Client: The target is monoterpene epsilon-lactone hydrolase: MSVLRPLLNGYLRLVEKRKLARTRDVHKIRRDFAKTARLLFRAPRGTQITRSRLVGAGEVLRVTPAQTRSDLVIFYIHGGGFVFGSPDTHGAMLGALAQRLGAVAVLPYYRLAPEAPFPAAIEDVAAAYQALLDSGVSAQNIIVGGDSAGGALAFNLLSRLCAASGPLPRALFSFSPLTDFLHEGASFRENAAREAVLPAAQAGLMAEMYLAGADPRDPDISPLLASYPGAPPVWITVGSTEILRDDARRMAAHLRDQGVSASLEEEHDLPHVWPIFHNTLPEARVTLDALARWITQVPPTATES
The starting minibinder is: DDDDDDDDDDDDDDRDKDKIYDKYEKKFFRLFREFQKKYRSSHHHPGHHGDYSRYYRELYKNIKELFRDFRKDLEGDRR

This is the structural model for those sequences.
């Protein structure tokens, strides 16, 4: 455990959490987060980042490591409370993961609330996943990932694929996922002060902008209420002081109750989506190393069994 | 010894403190970015066995000093 953890958490609480809590202006939130990402999040040297369009879907950000040695493709759905963030703000973290795997990452640009509320984001994510398959990528070579709100979208995609008996990815991972739009996890209230990044009230307001009156009990909205029959292995991380700690705990239990192989890595007092701080925080790099090892150990799905 | 300044999070003084928060946000960004530049340069130097712990110790020291200055400015301590 590094001595930088409490210092980074202190900065995040005093500056970043405060900024996010003080405004409802989503354009300011988007500009502020984009600035933070440009200043603090750097991809590994030799990483190529390009914007392109998948036929039949919208744009994606393609993140290619200096050395490509795997046929795996990381399909990654960025967080940002459904109202901010972009592939551009998360591309550096995916560059760090892509380098470890020697694999390309693909991050879809999806429409944001409040301009495009539910179901726009999940429709864009689903279209991008299908377009990736249509481009010739085998589903067994796809690793789906997402953080926070993007974790919700990743599980929404997975549930849809399971229900339709569609082409399932080889595995899914998520960092600090939102899984319960009812916010019934005890940590949502109990960790509100300890949480380093995500103000609980602001998380609720952003979720309301996304839902725009849609029912949070809808299984197409709250991953915790959906079914995942036959889902591939899942790997989840969460910090012990996050408001979403119990979202992650309950999701891992929910998946296990359905026979899904689910790993939960709960870490002491690491900030919301801590792997994004891979340039500064040693624990972020350790987590990305562990995720990369886990991904390489997941066998191809035994679809014949 | 240092208070985590939770008592200064109240919204009554937020407007007067905005300039202080902006000042220290810029200082934190510069500090993190300078660390990242040094770390990347040392990491890519062929055949060099540099002491990367020096860069982490420097970052740790500089962040602690910056927090002390930040807290003092937030408290209005100008003795």
């Amino acid at each position: 455990m590094s001595v930088l953890r409490p210092l980074l958490n202190g900065y995040l609480r005093l500056v970043e959490k405060r900024k996010l809590a003080r405004t409802r202006d989503v354009h300011k939130i988007r500009r502020d987060f984009a600035k933070t990402a440009r200043l603090l999040f750097r991809a590994p040297r030799g990483t190529q980042i390009t914007r392109s369009r998948l036929v039949g879907a919208g744009e994606v950000l393609r993140v290619t490591p200096a050395q490509t040695r795997s046929d795996l493709v990381i399909f990654y759905i960025h967080g940002g409370g459904f109202v901010f963030g972009s592939p551009d703000t998360h591309g550096a973290m995916l560059g760090a993961l892509a380098q470890r795997l020697g694999a390309v990452a693909v991050l879809p640009y999806y429409r944001l609330a409040p301009e495009a509320p539910f179901p726009a984001a999940i429709e864009d994510v689903a279209a991008a996943y299908q377009a990736l398959l249509d481009s010739g990528v085998s589903a067994q070579n796809i690793i789906v990932g997402g953080d926070s709100a993007g974790g919700a979208l990743a599980f929404n995609l997975l549930s849809r694929l399971c229900a339709a008996s569609g082409p399932l990815p080889r595995a899914l991972f998520s960092f600090s996922p939102l899984t319960d739009f009812l916010h019934e996890g005890a940590s949502f209230r109990e960790n509100a002060a300890r949480e380093a990044v995500l103000p609980a009230a602001q998380a609720g307001l952003m979720a309301e902008m996304y839902l725009a009156g849609a029912d949070p009990r809808d299984p197409d909205i709250s991953p915790l209420l959906a079914s995942y029959p036959g889902a591939p292995p899942v790997w989840i991380t969460v910090g012990s002081t996050e408001i979403l700690r119990d979202d992650a705990r309950r999701m891992a239990a929910h998946l296990r109750d359905q026979g899904v192989s689910a790993s939960l890595e709960e870490e002491h007092d690491l900030p919301h989506v801590w792997p994004i701080f891979h340039n500064t925080l040693p624990e972020a790099r350790v987590t990305l190393d562990a995720l990369a090892r886990w991904i390489t150990q997941v066998p191809p799905t035994a679809t014949e069994s | 010894d240092d208070d985590d300044d939770d008592d200064d999070d109240d919204d009554d003084d937020d407007r007067d403190k905005d300039k202080i928060y902006d000042k220290y946000e810029k200082k934190f960004f510069r500090l993190f970015r300078e660390f990242q530049k040094k770390y990347r340069s040392s990491h890519h130097h062929p055949g060099h066995h540099g002491d990367y712990s020096r860069y982490y110790r420097e970052l740790y020291k500089n962040i602690k000093e910056l927090f002390r200055d930040f807290r003092k400015d937030l408290e209005g301590d100008r003795r």

Consultant: All structures and binding outcomes here are computed, not measured.

Client: Is the binder mutation L31A beneficial, detrimental or neutral?

Consultant: Beneficial, by prediction, so this mutant becomes the working design. The starting binder has no reliable placement on the target, and A31, in helix 1, makes no consistent contact, so contacts don't explain the gain.

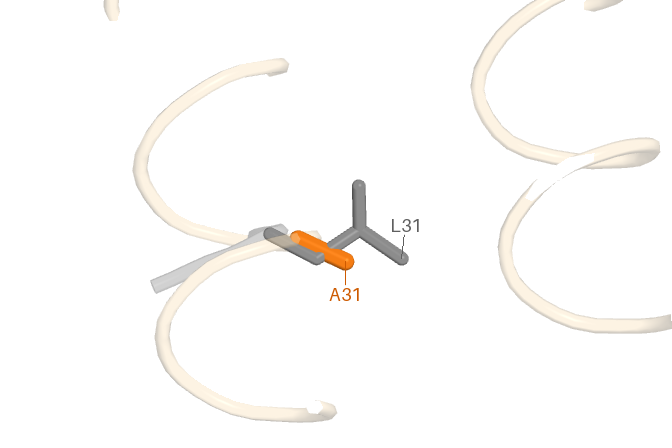
L31A, with the old side chain gray and the new one orange; target residues, blue in close-ups, are too distant to appear here. Each close-up shows one of several predicted models, with close polar atoms joined by dashes; the text counts only contacts that most of the models share.

Client: What verdict would you give F29H with R40E?

Consultant: Very favourable; predicted binding rises sharply, and both are kept. In helix 1, F29 lies against the target's T36, L39 and L40. H29 still meets T36 and L39, and its polar ring adds hydrogen bonds to target Y11 and E16. R40E gives up a hydrogen bond to the target's A43 backbone but removes a positive charge beside its R42. Either mutation could drive the gain.

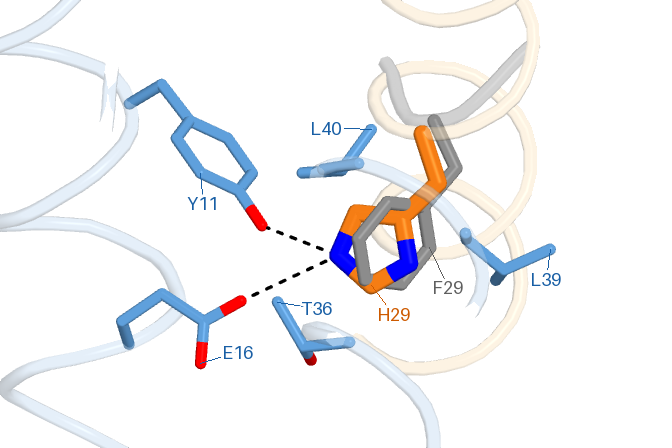
F29H with target residues Y11, E16, T36, L39 and L40.

Client: Would Y60W leave binding unaffected?

Consultant: No, predicted binding drops steeply, so Y60 stays. Both rings reach from helix 2 to the target's V3 and L7, leaving the loss unexplained. Tryptophan may simply be too bulky there.

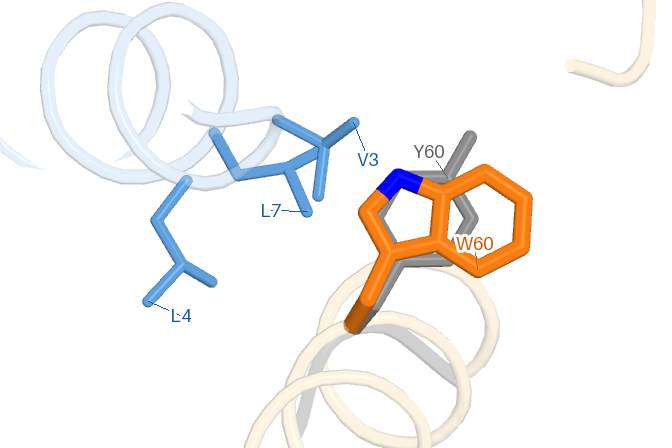
Y60W with target residues V3, L4 and L7.

Client: Which label fits H29E with H44Q?

Consultant: Strongly detrimental in the prediction, with no dependable bound arrangement left. H44 has no stable contact to lose, so I suspect H29E, which removes the hydrogen-bonding ring and would put a negative charge near the target's E16.

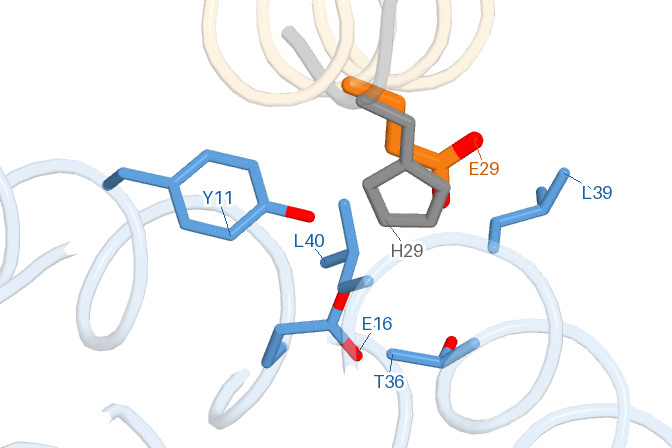
H29E with target residues Y11, E16, T36, L39 and L40.

Client: What is your verdict on Q36E?

Consultant: Very unfavourable; modelled binding falls a long way. In helix 1, Q36 hydrogen-bonds to the target's T280 and L40 backbone. E36 trades those bonds for a salt bridge with target R42. Glutamate cannot donate a hydrogen bond, and its charge is probably costly to shield from water here.

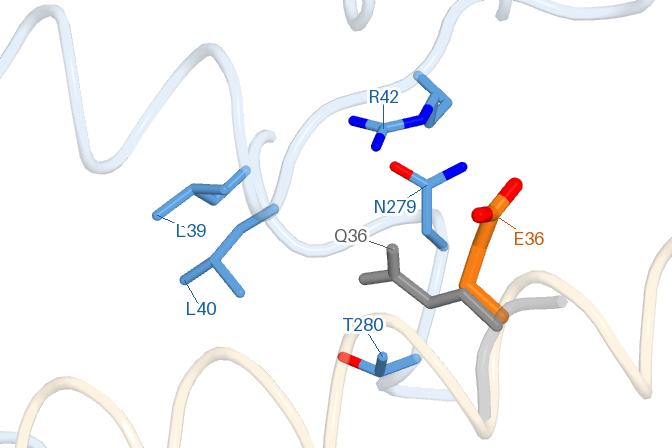
Q36E with target residues L40, R42, N279 and T280.

Client: Is binding unchanged by R33K with Y39Q?

Consultant: No, it is predicted to drop. These helix 1 residues rest against target arginines, R33 on R42 despite their like charges, and Y39 on R285. K33 only grazes the target's L39 and L40, and Q39 its N279 and R285. Either loosened contact could be responsible.

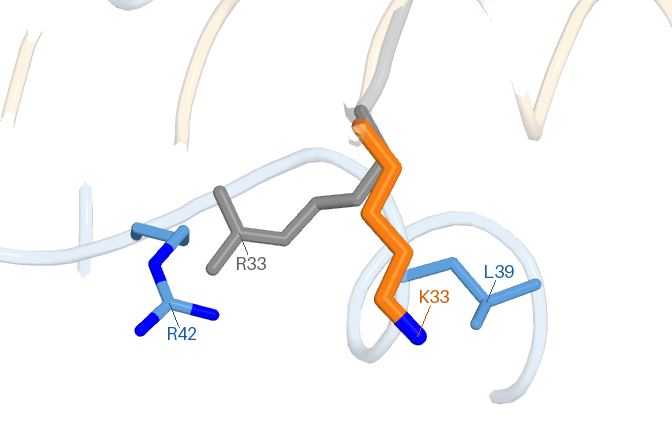
R33K with target residues L39 and R42.

Client: How would you label R33Q with Q36V?

Consultant: Neutral, as computed, so the working design stands. Q33 shifts from the target's R42 to its L39. V36 touches target R42 and N279 but loses glutamine's hydrogen bonds. Elsewhere, binder E40 gains a hydrogen bond to N279, while binder F32 leaves target T280. Reduced charge repulsion may help offset the losses.

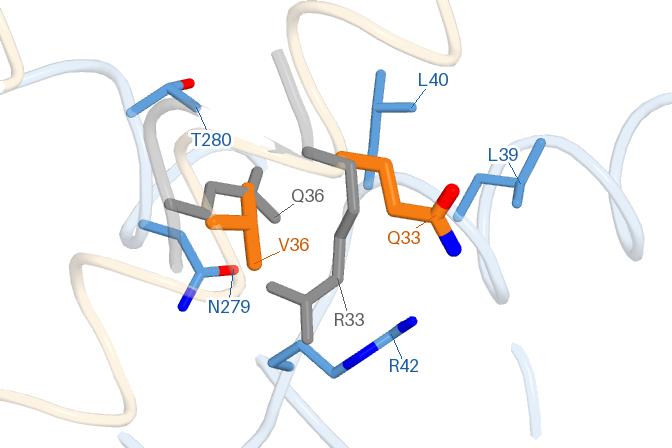
Q36V and R33Q with target residues L39, L40, R42, N279 and T280.

Client: How do you judge H44R?

Consultant: Neutral; predicted binding is flat, and H44 stays. The histidine has no regular partner, and arginine only brings a like charge near the target's R45, apparently at little cost.

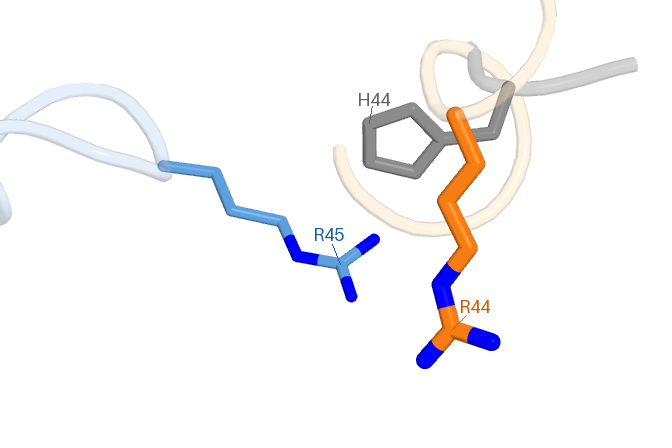
H44R with target residue R45.

Client: Is it true that Y56N with F70L would leave binding unaffected?

Consultant: Yes, the prediction hardly moves, and neither is adopted. In helix 2, N56 retains contact with the target's L4 but loses its P282 and the hydrogen bond to its R285. L70 merely brushes target L14, where F70 sits snugly. Those lost contacts seem dispensable.

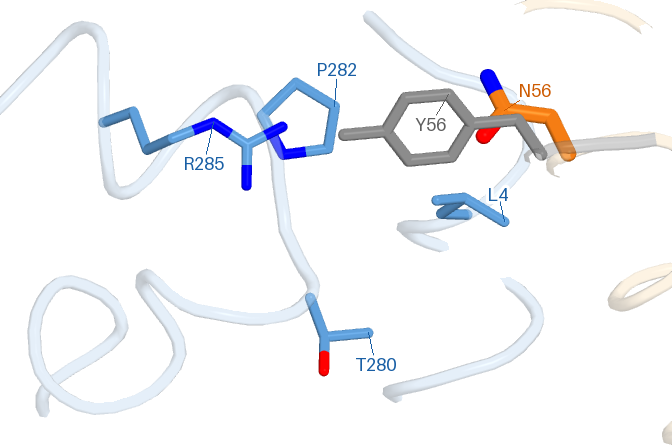
Y56N with target residues L4, T280, P282 and R285.

Client: Choose a label for R33K with Y56T.

Consultant: Detrimental, with a large predicted loss. K33 scarcely reaches the target's L39 and R42, and T56 keeps only its L4. Since N56 sheds the same contacts without an overall loss, suspicion falls on lysine, though the branched threonine could also strain helix 2.

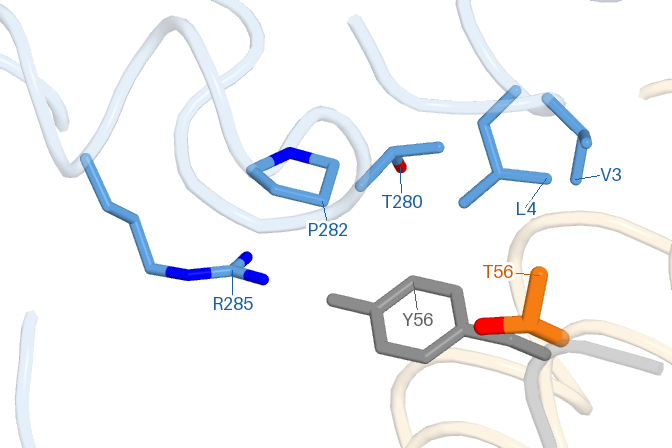
Y56T with target residues V3, L4, P282 and R285.

Client: And the verdict on F28M with R33K?

Consultant: Very unfavourable; computed binding plunges, and the binder's placement becomes uncertain. F28, in helix 1, lies against the target's Y11 and V15, a hydrophobic surface that flexible methionine may cover less well. R33K could share the blame.

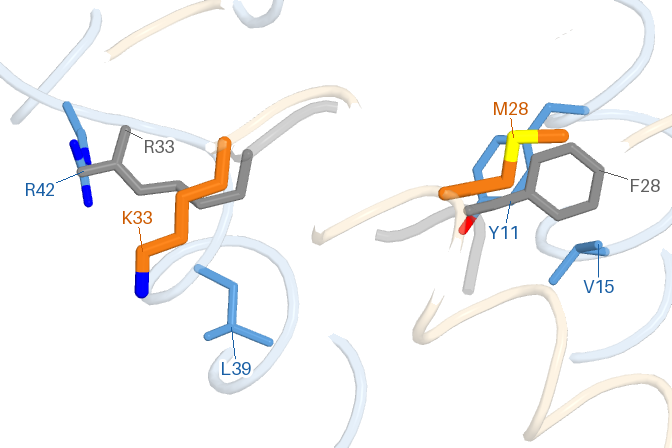
R33K and F28M with target residues Y11, V15, L39 and R42.

Client: Would Y21W with H44D leave binding as it is?

Consultant: No, predicted binding drops heavily, and no convincing complex emerges. Y21, in helix 1, leans on the target's R18, where a larger ring may not fit. H44 has no lasting contact, but aspartate could weaken its helix. The effects can't be separated.

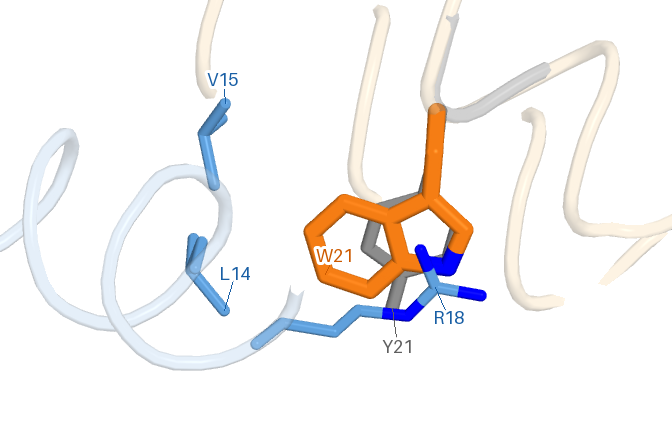
Y21W with target residues L14, V15 and R18.

Client: Is Q36N beneficial, detrimental or neutral?

Consultant: Neutral in the model, so Q36 stays. The shorter amide preserves the hydrogen bonds to the target's T280 and L40 backbone, which may be why it is tolerated while glutamate is not. Binder K37 also meets target R42, and binder E40 hydrogen-bonds to target N279, without net benefit.

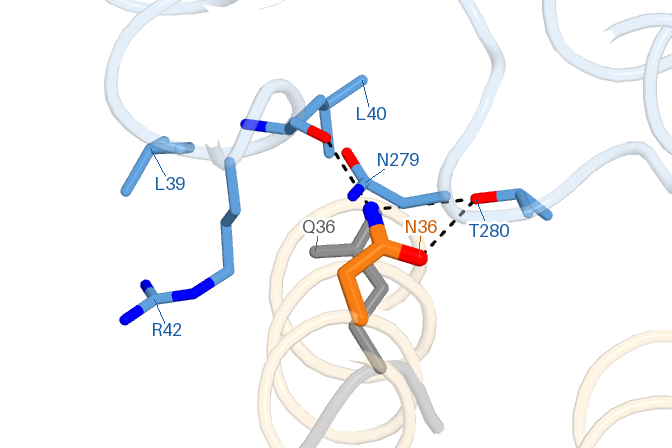
Q36N with target residues L40, R42, N279 and T280.

Client: What verdict does D14W with F28M get?

Consultant: Very unfavourable; expected binding goes far down. W14, in helix 1, forfeits aspartate's salt bridge with the target's R22 and only skims that residue. M28 holds on to target Y11 but loses V15. Both losses plausibly matter, though neither is isolated.

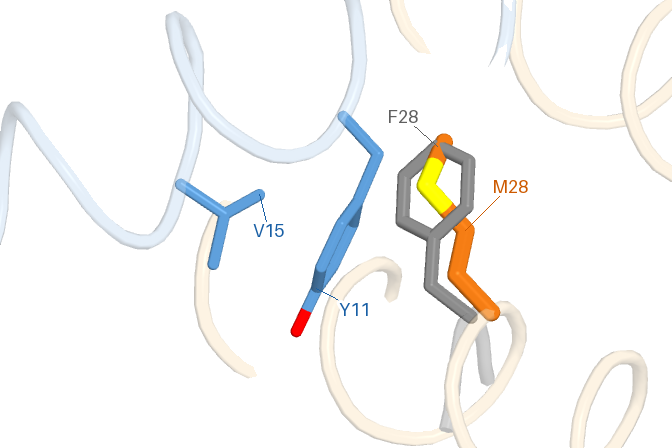
F28M with target residues Y11 and V15.

Client: Would binding be unaffected by E25S with K37D?

Consultant: No, predicted binding rises, and both helix 1 mutations join the working design. E25 forms a salt bridge with the target's K19 but sits near its negative E16; the small, uncharged S25 hydrogen-bonds to E16 instead. K37 has no consistent partner, whereas D37 forms a salt bridge with target R42. Better charge matching at either site could explain the gain.

Other contacts shift too. Binder D14 and K17 gain contacts with target R22, while binder D18 loses its salt bridge to target R18.

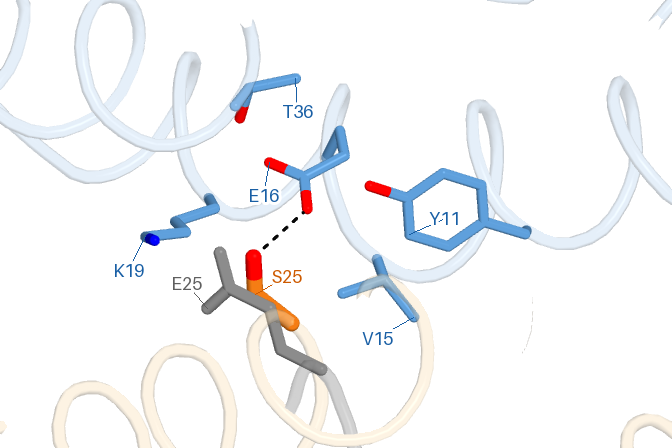
E25S with target residues Y11, V15, E16, K19 and T36.

Client: Which design is best overall?

Consultant: The one carrying E25S, F29H, L31A, K37D and R40E. It has a confidently modelled interface and is predicted to bind far better than the start: DDDDDDDDDDDDDDRDKDKIYDKYSKKFHRAFREFQDKYESSHHHPGHHGDYSRYYRELYKNIKELFRDFRKDLEGDRR

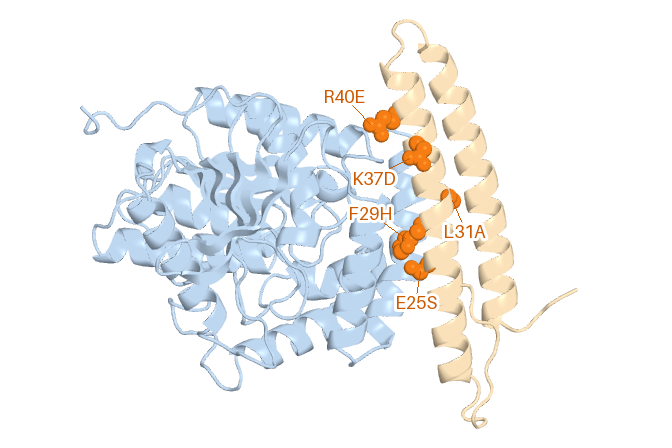
The final complex, with the target pale blue, the binder pale orange and side chains that differ from the start as orange spheres.

Client: What does this target want from a binder?

Consultant: The predictions favour a hydrophobic centre spanning both binder helices. From helix 1, aromatic Y21, F28, F32 and F35 cover the target's L4, L8, Y11 and V15. From helix 2, L59, Y60 and I63 gather around target L7, and F67 meets its G10, Y11 and L14.

Beside that centre, they favour uncharged hydrogen-bonding groups: serine at binder position 25 for target E16, histidine at 29 for target Y11 and T36, and an amide at 36 for the target's T280 and L40 backbone, although valine is tolerated alongside R33Q. Acids suit the flanks, with binder D14 and D18 facing target R22, and binder D37 and E40 facing target R42. Alanine is preferred to leucine at 31, for reasons the contacts don't reveal.

The predictions argue against glutamate at binder position 36 and tryptophan at 60. They also suggest avoiding H29E, F28M, R33K, Y21W and D14W, but that evidence comes only from paired mutations, as does the support for S25, H29, D37 and E40.